Designing a nanobody against a Streptomyces response regulator

The binder covers a mostly helical surface on a two-component system response regulator from Streptomyces. Two stretches of the target chain form this patch, mixing nonpolar side chains with charged ones. The binder is a 116-residue nanobody with three binding loops, CDR1 to CDR3, numbered sequentially rather than by an antibody scheme. All structures and outcomes here are model predictions, untested by experiment.

Target sequence: MVIRGTTERLTCPFRHAGKDPAAEVAKVNLLTAREKEVLLHLGTGAGNRELAGKLGIAERTVKAHIQRIVMKLDQSTRLEAAVLSVLAHNLLCADPECRPCNTPGAQHQRAGVALS

Starting nanobody: QVQLVESGGGLVRTGGSLRLSCAASGSISDQSMWKWYRQAPGLQREWIATILNDENTAYASSVEGRFTGSRENEETVYLYLNNLEPEDTAVYYCEVKLLPTGAPYWGQGTQVTVSS

The predicted pose of the binder on its target:
């Protein structure tokens, strides 16, 4: 454990950096329907080749979509966008049989794992 | 090179309204992403709105329902501030990012002061 000069070692790194995860989720509304579809799959950890196959498009096109998505969401990396995909899953998934989508309050917690 | 100039700030009473504008020097494509931020003294800069076009906007929860952004044309965006509270007192900045490069340009800011 590292102690800083301000004794704020237990401060949430998101709050300390001025980040608001809920504000980031709100930015999903900036995406087109196609971009939301790409973002949904990105959250599964799929690579560009796999995404291209699932979407029926070239890998180059997948890369272009991801670049626009990352920019629209104010993210710096594909990884950050993938994390946001999981946090915003309820806004992206339309599968009526998806259990996490049907669980009240699930989007406030960690996704893809038994919530605490 | 793009230069942005914010205007429309001023002193207004609680419950009042203002219209901020952000104007770019020169032509900016319709593939630009416009954002509004604000910064109160001693606080970190806060994202408040993103305007991609008239139908694709996103807002921070602190201003949703009270602030409305619109794109007038390729070089100008507005931010309508309604039902202003003293907590809205800040310098308001606009930023534009040009897609696909994402190069950011910032304005100088315009002061909004809400008196009780």
């Amino acid at each position: 454990m590292v102690i800083r000069g301000t004794t704020e070692r237990l401060t949430c790194p998101f709050r300390h950096a001025g980040k608001d995860p809920a504000a980031e989720v709100a930015k999903v509304n900036l995406l087109t329907a196609r971009e939301k579809e790409v973002l949904l799959h990105l959250g599964t950890g799929a690579g560009n080749r796999e995404l291209a196959g699932k979407l029926g498009i070239a890998e180059r096109t997948v890369k272009a979509h991801i670049q626009r998505i990352v920019m629209k969401l104010d993210q710096s990396t594909r990884l950050e966008a993938a994390v946001l995909s999981v946090l915003a899953h309820n806004l992206l998934c339309a599968d009526p049989e998806c259990r996490p989508c049907n669980t009240p309050g699930a989007q406030h917690q960690r996704a893809g794992v038994a919530l605490s | 090179q793009v230069q942005l100039v914010e205007s429309g700030g001023g002193l207004v009473r609680t419950g009042g309204s203002l219209r901020l504008s952000c104007a770019a020097s020169g032509s900016i494509s319709d593939q630009s992403m416009w954002k509004w931020y604000r910064q109160a003294p001693g606080l970190q800069r806060e994202w408040i709105a993103t305007i991609l076009n008239d139908e694709n906007t996103a807002y921070a929860s602190s201003v949703e329902g009270r602030f409305t952004g619109s794109r007038e044309n390729e070089e100008t965006v507005y931010l309508y501030l309604n039902n202003l509270e003293p907590e809205d007192t800040a310098v308001y900045y606009c930023e534009v990012k040009l897609l696909p490069t994402g190069a950011p340009y910032w304005g100088q800011g315009t002061q909004v002061t809400v008196s009780s």

1. The first design has arginine in place of Lys35 in CDR1 and isoleucine in place of Asn56 in CDR2. Computed binding goes down sharply. In the starting nanobody, Lys35 forms a salt bridge with the target's Asp74, while Asn56 only grazes target Asn29 and Leu30. The variant cannot be placed reliably, and either mutation could be responsible.

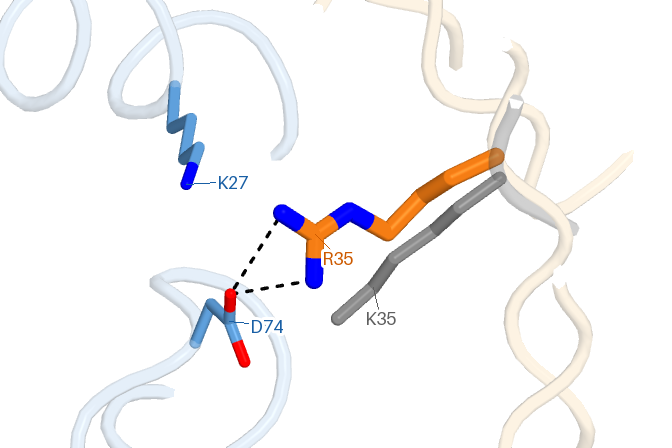
Arginine in place of Lys35 near target Lys27 and Asp74, with the old side chain gray, the new one orange and target residues blue. Each close-up shows one of several predicted models, with close polar atoms joined by dashes; some don't hold up in repeat predictions, and the text doesn't count them.

2. With aspartate in place of Gln31 in CDR1, computed binding goes up. The glutamine has no stable partner, whereas the negative aspartate forms a salt bridge with the target's Arg68. This charge pair probably outweighs the loss of a hydrogen bond from the binder's Pro100 backbone to target Gln67. Asp31 is carried forward.

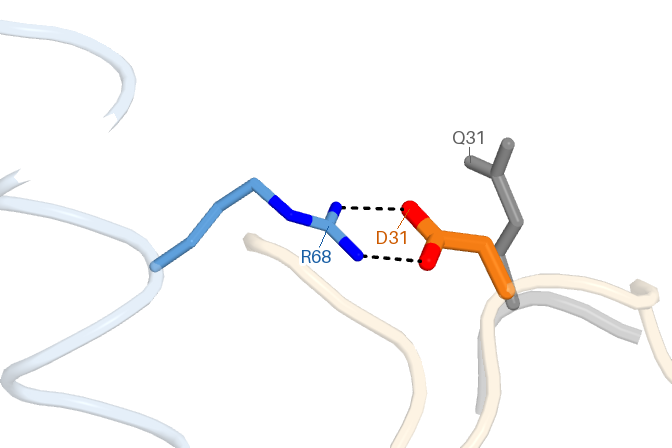
Aspartate in place of Gln31, with target Arg68.

3. Isoleucine in place of Ala58 in CDR2 sends computed binding far down. The alanine's methyl group rests against the target's Leu30, and with isoleucine no dependable pose emerges. Both side chains are nonpolar, so the likely difficulty is too little room for the larger one.

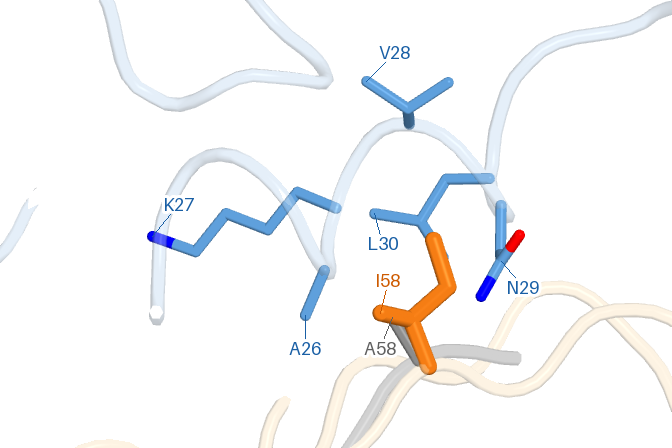
Isoleucine in place of Ala58, laid onto the earlier design's pose beside target residues Ala26 to Leu30.

4. Next come phenylalanine in place of Trp34 in CDR1 and isoleucine in place of Leu52 in CDR2, and computed binding goes up. Neither aromatic residue at 34 holds a contact with the target, and isoleucine, like leucine, lies against target Leu30 and Lys72. The binder's Ala58 gains contact with target Lys27, while its framework residue Trp47 leaves target Ala23. These shifts do not clearly explain the gain or assign it to one mutation. Both are kept.

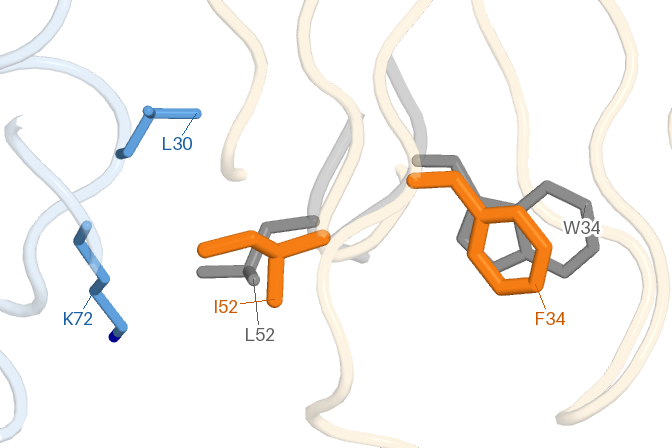
Isoleucine in place of Leu52 and phenylalanine in place of Trp34, with target Leu30 and Lys72.

5. Alanine in place of Tyr59 in CDR2, together with aspartate in place of Gly102 in CDR3, brings computed binding down. Before and after, position 59 only brushes the target's Ala26 and position 102 its Met71. The contacts leave the decline unexplained.

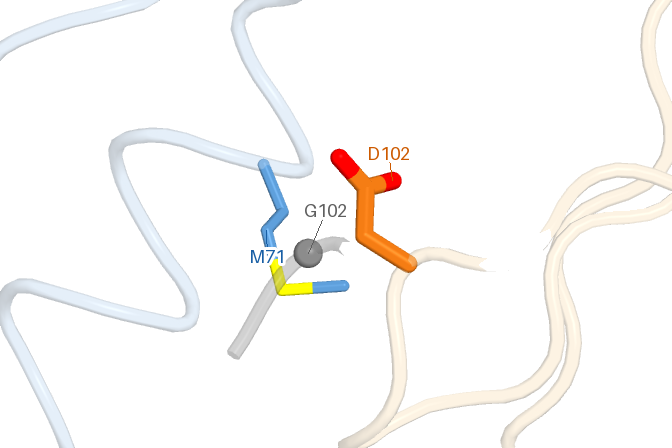
Aspartate in place of Gly102, with target Met71.

6. Computed binding goes down steeply with glutamine in place of Ala58. Glutamine lies against the same target residues as alanine, Lys27 and Leu30, but the binder's Trp47 loses its contact with target Lys27. A polar and a nonpolar replacement have now both fared badly, which suggests that size is the constraint at 58.

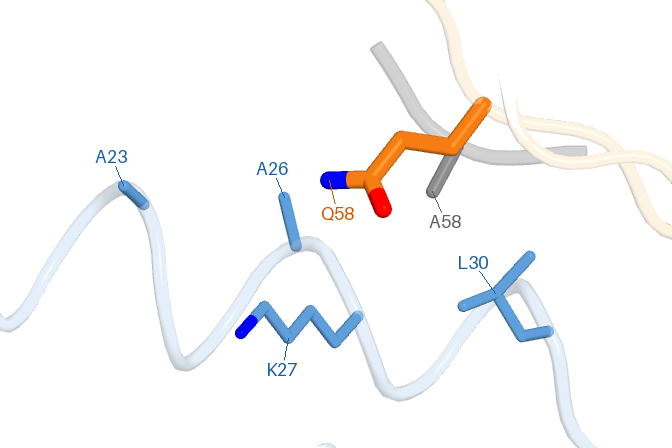
Glutamine in place of Ala58, among target Ala23, Ala26, Lys27 and Leu30.

7. This design puts leucine in place of Glu55 and tyrosine in place of Asn56, both in CDR2; computed binding goes down. In the best design so far, Asn56 touches target Leu30 and hydrogen-bonds to the backbone of target Asn29. Tyrosine spreads across target Leu30, Leu31 and Thr32 but gives up that bond, and position 55 loses its faint contact with target Asn29. The binder's Trp47 regains target Ala23 as its Ala58 leaves target Lys27. The lost hydrogen bond is a plausible cause, though the mutations cannot be separated.

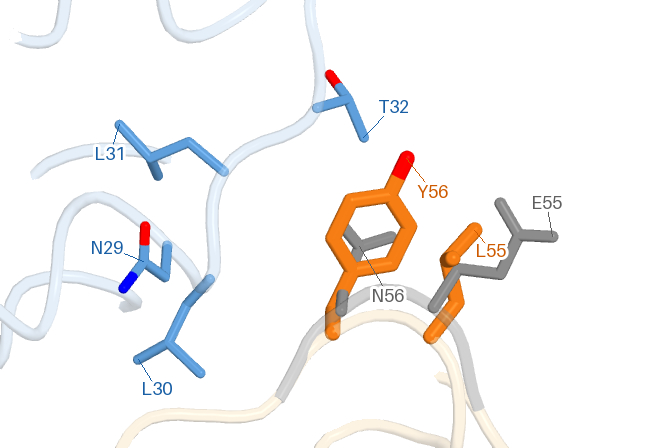
Tyrosine in place of Asn56 and leucine in place of Glu55, with target Asn29, Leu30, Leu31 and Thr32.

8. With glutamine in place of Thr50 in CDR2 and histidine in place of Leu99 in CDR3, computed binding goes a long way down. Thr50 normally sits against the target's Leu30, and Leu99 against its Met71. The variant has no trustworthy pose. Larger or more polar groups may fit these nonpolar partners poorly, but each mutation's share is unknown.

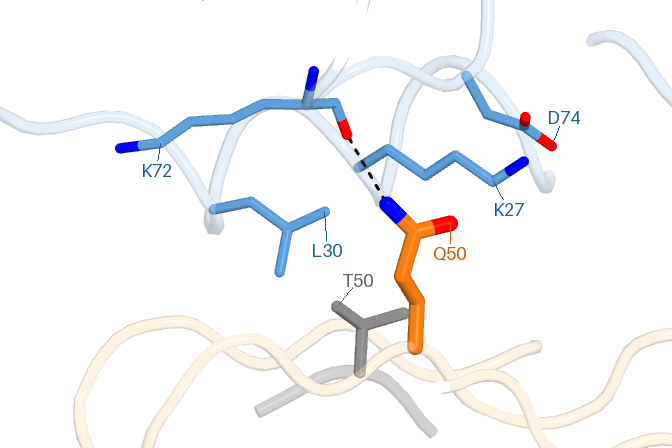
Glutamine in place of Thr50, with target Lys27, Leu30, Lys72 and Asp74.

9. Serine in place of Pro100 in CDR3 takes computed binding up. Neither residue keeps a contact with the target, so the effect seems indirect. The binder's Lys97 gains a hydrogen bond to the backbone of target Met71, Lys35 settles against target Asp74, and Trp47 regains target Ala23, although Met33 leaves target Met71. Removing proline's ring may free the loop to position Lys97 better. This becomes the best design so far.

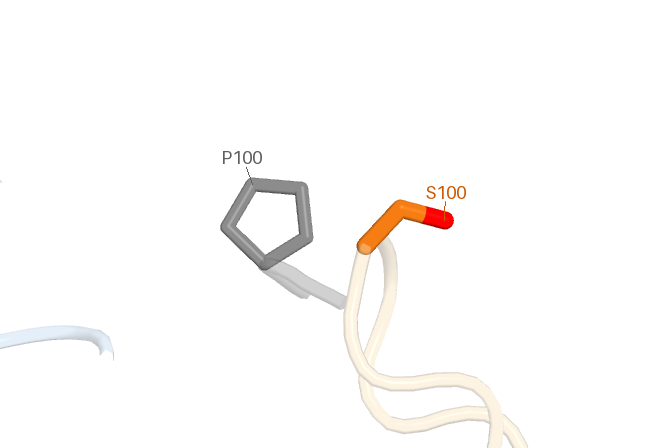
Serine in place of Pro100, with no target residue close enough to be drawn.

10. Computed binding goes down with leucine in place of Thr101 in CDR3. Threonine just reaches the target's Met71, whereas leucine finds no steady partner. The binder's Lys35 also fits less closely against target Asp74. The extra nonpolar surface apparently goes unused.

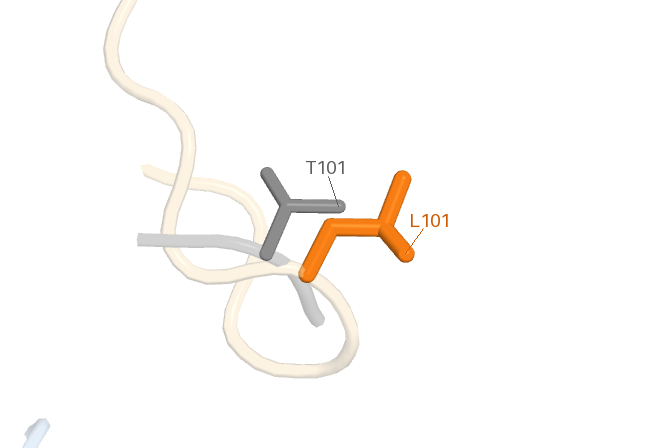
Leucine in place of Thr101, with no target residue within drawing range.

11. Leucine in place of Thr57 in CDR2 leaves computed binding about level. Both residues merely skim the target's Asn29 and Leu30, and the binder's Ala58 loses contact with target Lys27 at no evident cost. This position seems peripheral, and threonine stays.

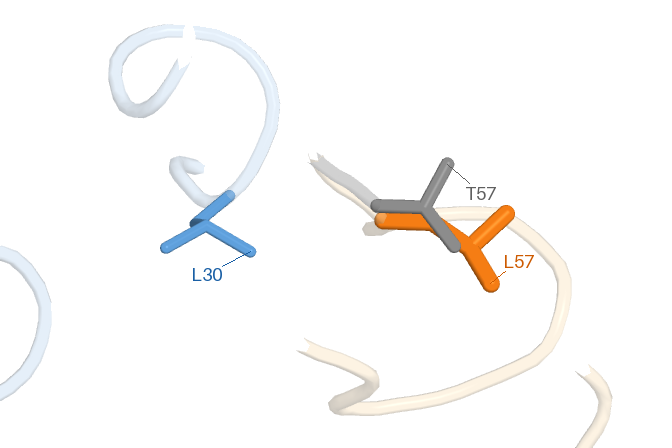
Leucine in place of Thr57, with target Leu30.

12. With serine in place of Thr50, computed binding is again essentially unchanged. Serine keeps the contact with the target's Leu30, which the binder's Met33 now also reaches. Threonine's methyl group appears dispensable, but removing it brings no advantage, so the mutation is not kept.

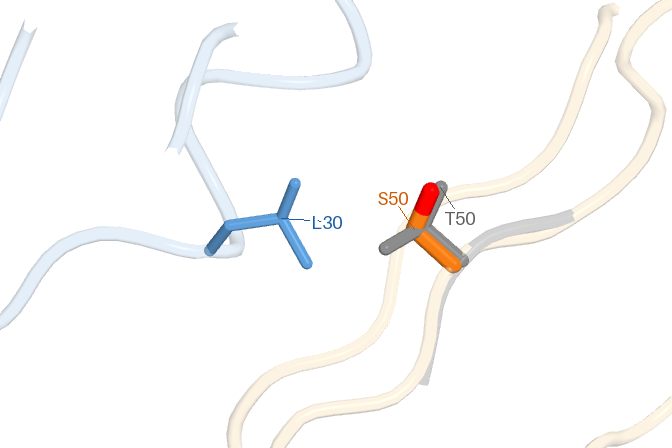
Serine in place of Thr50, with target Leu30.

13. Serine in place of Lys97 in CDR3 drives computed binding down sharply. The lysine lies along the target's Met71, hydrogen-bonds to its backbone and forms a salt bridge with target Asp74. Short, uncharged serine does none of this, and the binder's Lys35 also loses its close fit against that aspartate. Both reach and positive charge probably matter here.

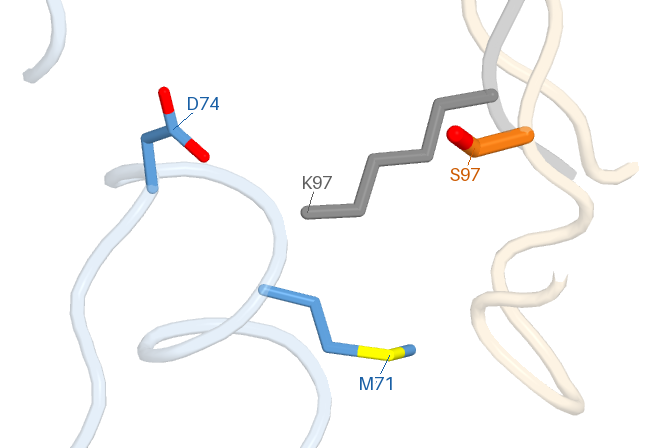
Serine in place of Lys97, with target Met71 and Asp74.

14. For glutamate in place of Leu99, computed binding goes far down. Leucine nestles against the target's Met71 and Lys72, while the glutamate variant has no reliable pose. A nearby lysine does not guarantee a home for an acid, since much of its side chain is hydrocarbon. This position seems to need nonpolar contact, which also fits the histidine in design 8.

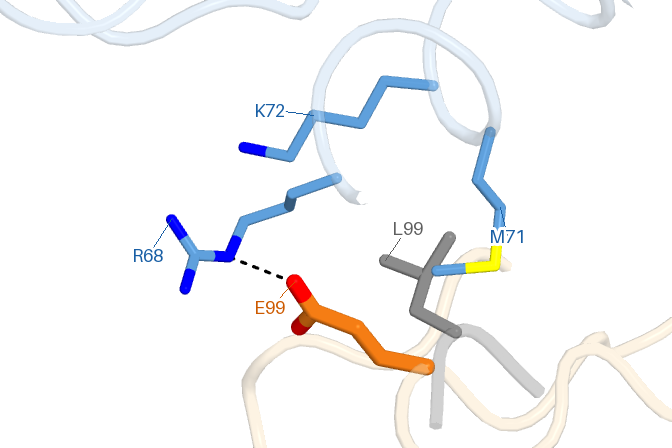
Glutamate in place of Leu99, with target Arg68, Met71 and Lys72.

15. Tryptophan in place of Met33 in CDR1, paired with serine in place of Gly102, takes computed binding down by a wide margin. Methionine touches the target's Lys72, and tryptophan adds target Met71, while position 102 loses its light contact there. However, the binder's Lys97 loses both its hydrogen bond and its packing with target Met71, and Lys35 loosens against target Asp74. The bulky ring may crowd these lysines, though losing glycine's flexibility could also contribute.

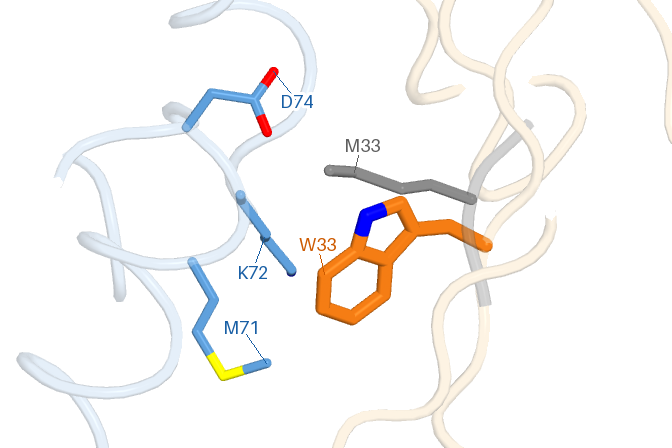
Tryptophan in place of Met33, with target Met71, Lys72 and Asp74.

16. With aspartate in place of Asn56, computed binding goes down heavily. The hydrogen bond to the backbone of target Asn29 disappears, and contact with target Leu30 becomes marginal. Packing is also lost between binder Lys35 and target Asp74, binder Ala58 and target Lys27, and binder Lys97 and target Met71. Aspartate resembles asparagine in shape, but is charged and cannot donate a hydrogen bond. The amide therefore seems important, consistent with the isoleucine and tyrosine designs.

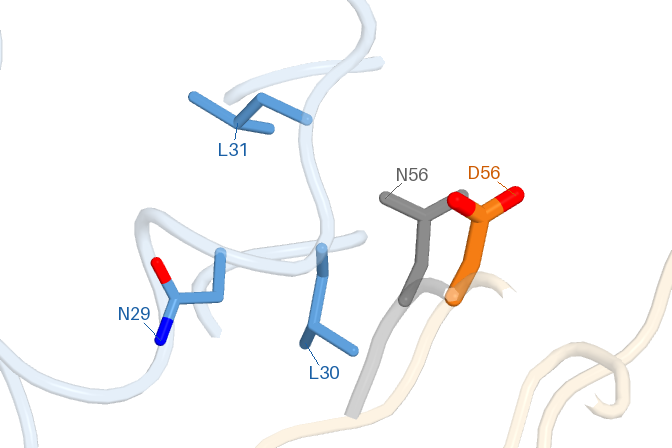
Aspartate in place of Asn56, with target Asn29, Leu30 and Leu31.

The best overall is design 9, which carries Asp31, Phe34, Ile52 and Ser100. Its computed binding is far above that of the starting nanobody, and its interface is predicted with confidence.

Final nanobody: QVQLVESGGGLVRTGGSLRLSCAASGSISDDSMFKWYRQAPGLQREWIATIINDENTAYASSVEGRFTGSRENEETVYLYLNNLEPEDTAVYYCEVKLLSTGAPYWGQGTQVTVSS

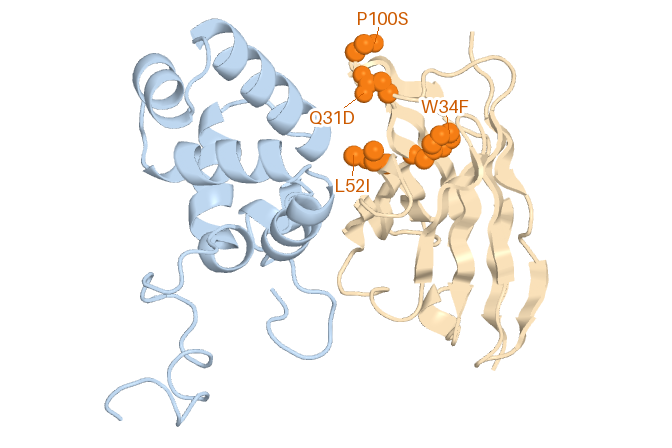
The whole final complex, with the target pale blue, the binder pale orange and the side chains that differ from the start as orange spheres.

Against this target, the predictions favor matched charges beside a snug nonpolar contact. The binder's Asp31 pairs with target Arg68, and its Lys35 and Lys97 pair with target Asp74, with Lys97 also bonding to the target's Met71 backbone. Nonpolar Met33, Ile52 and Leu99 of the binder together cover target Leu30, Met71 and Lys72, while its Trp47 rests on target Ala23 and Lys27.

Near target Leu30, the favored binder residues are alanine at 58, threonine or serine at 50, and asparagine at 56 for its backbone hydrogen bond. Serine is preferred to proline at 100, apparently through the loop's shape. The predictions argue against enlarging position 58, replacing Lys97 with a short neutral residue, or placing an acid at 56 or 99. Added bulk at 33 or 50 is also suspect, although it appears only alongside other mutations.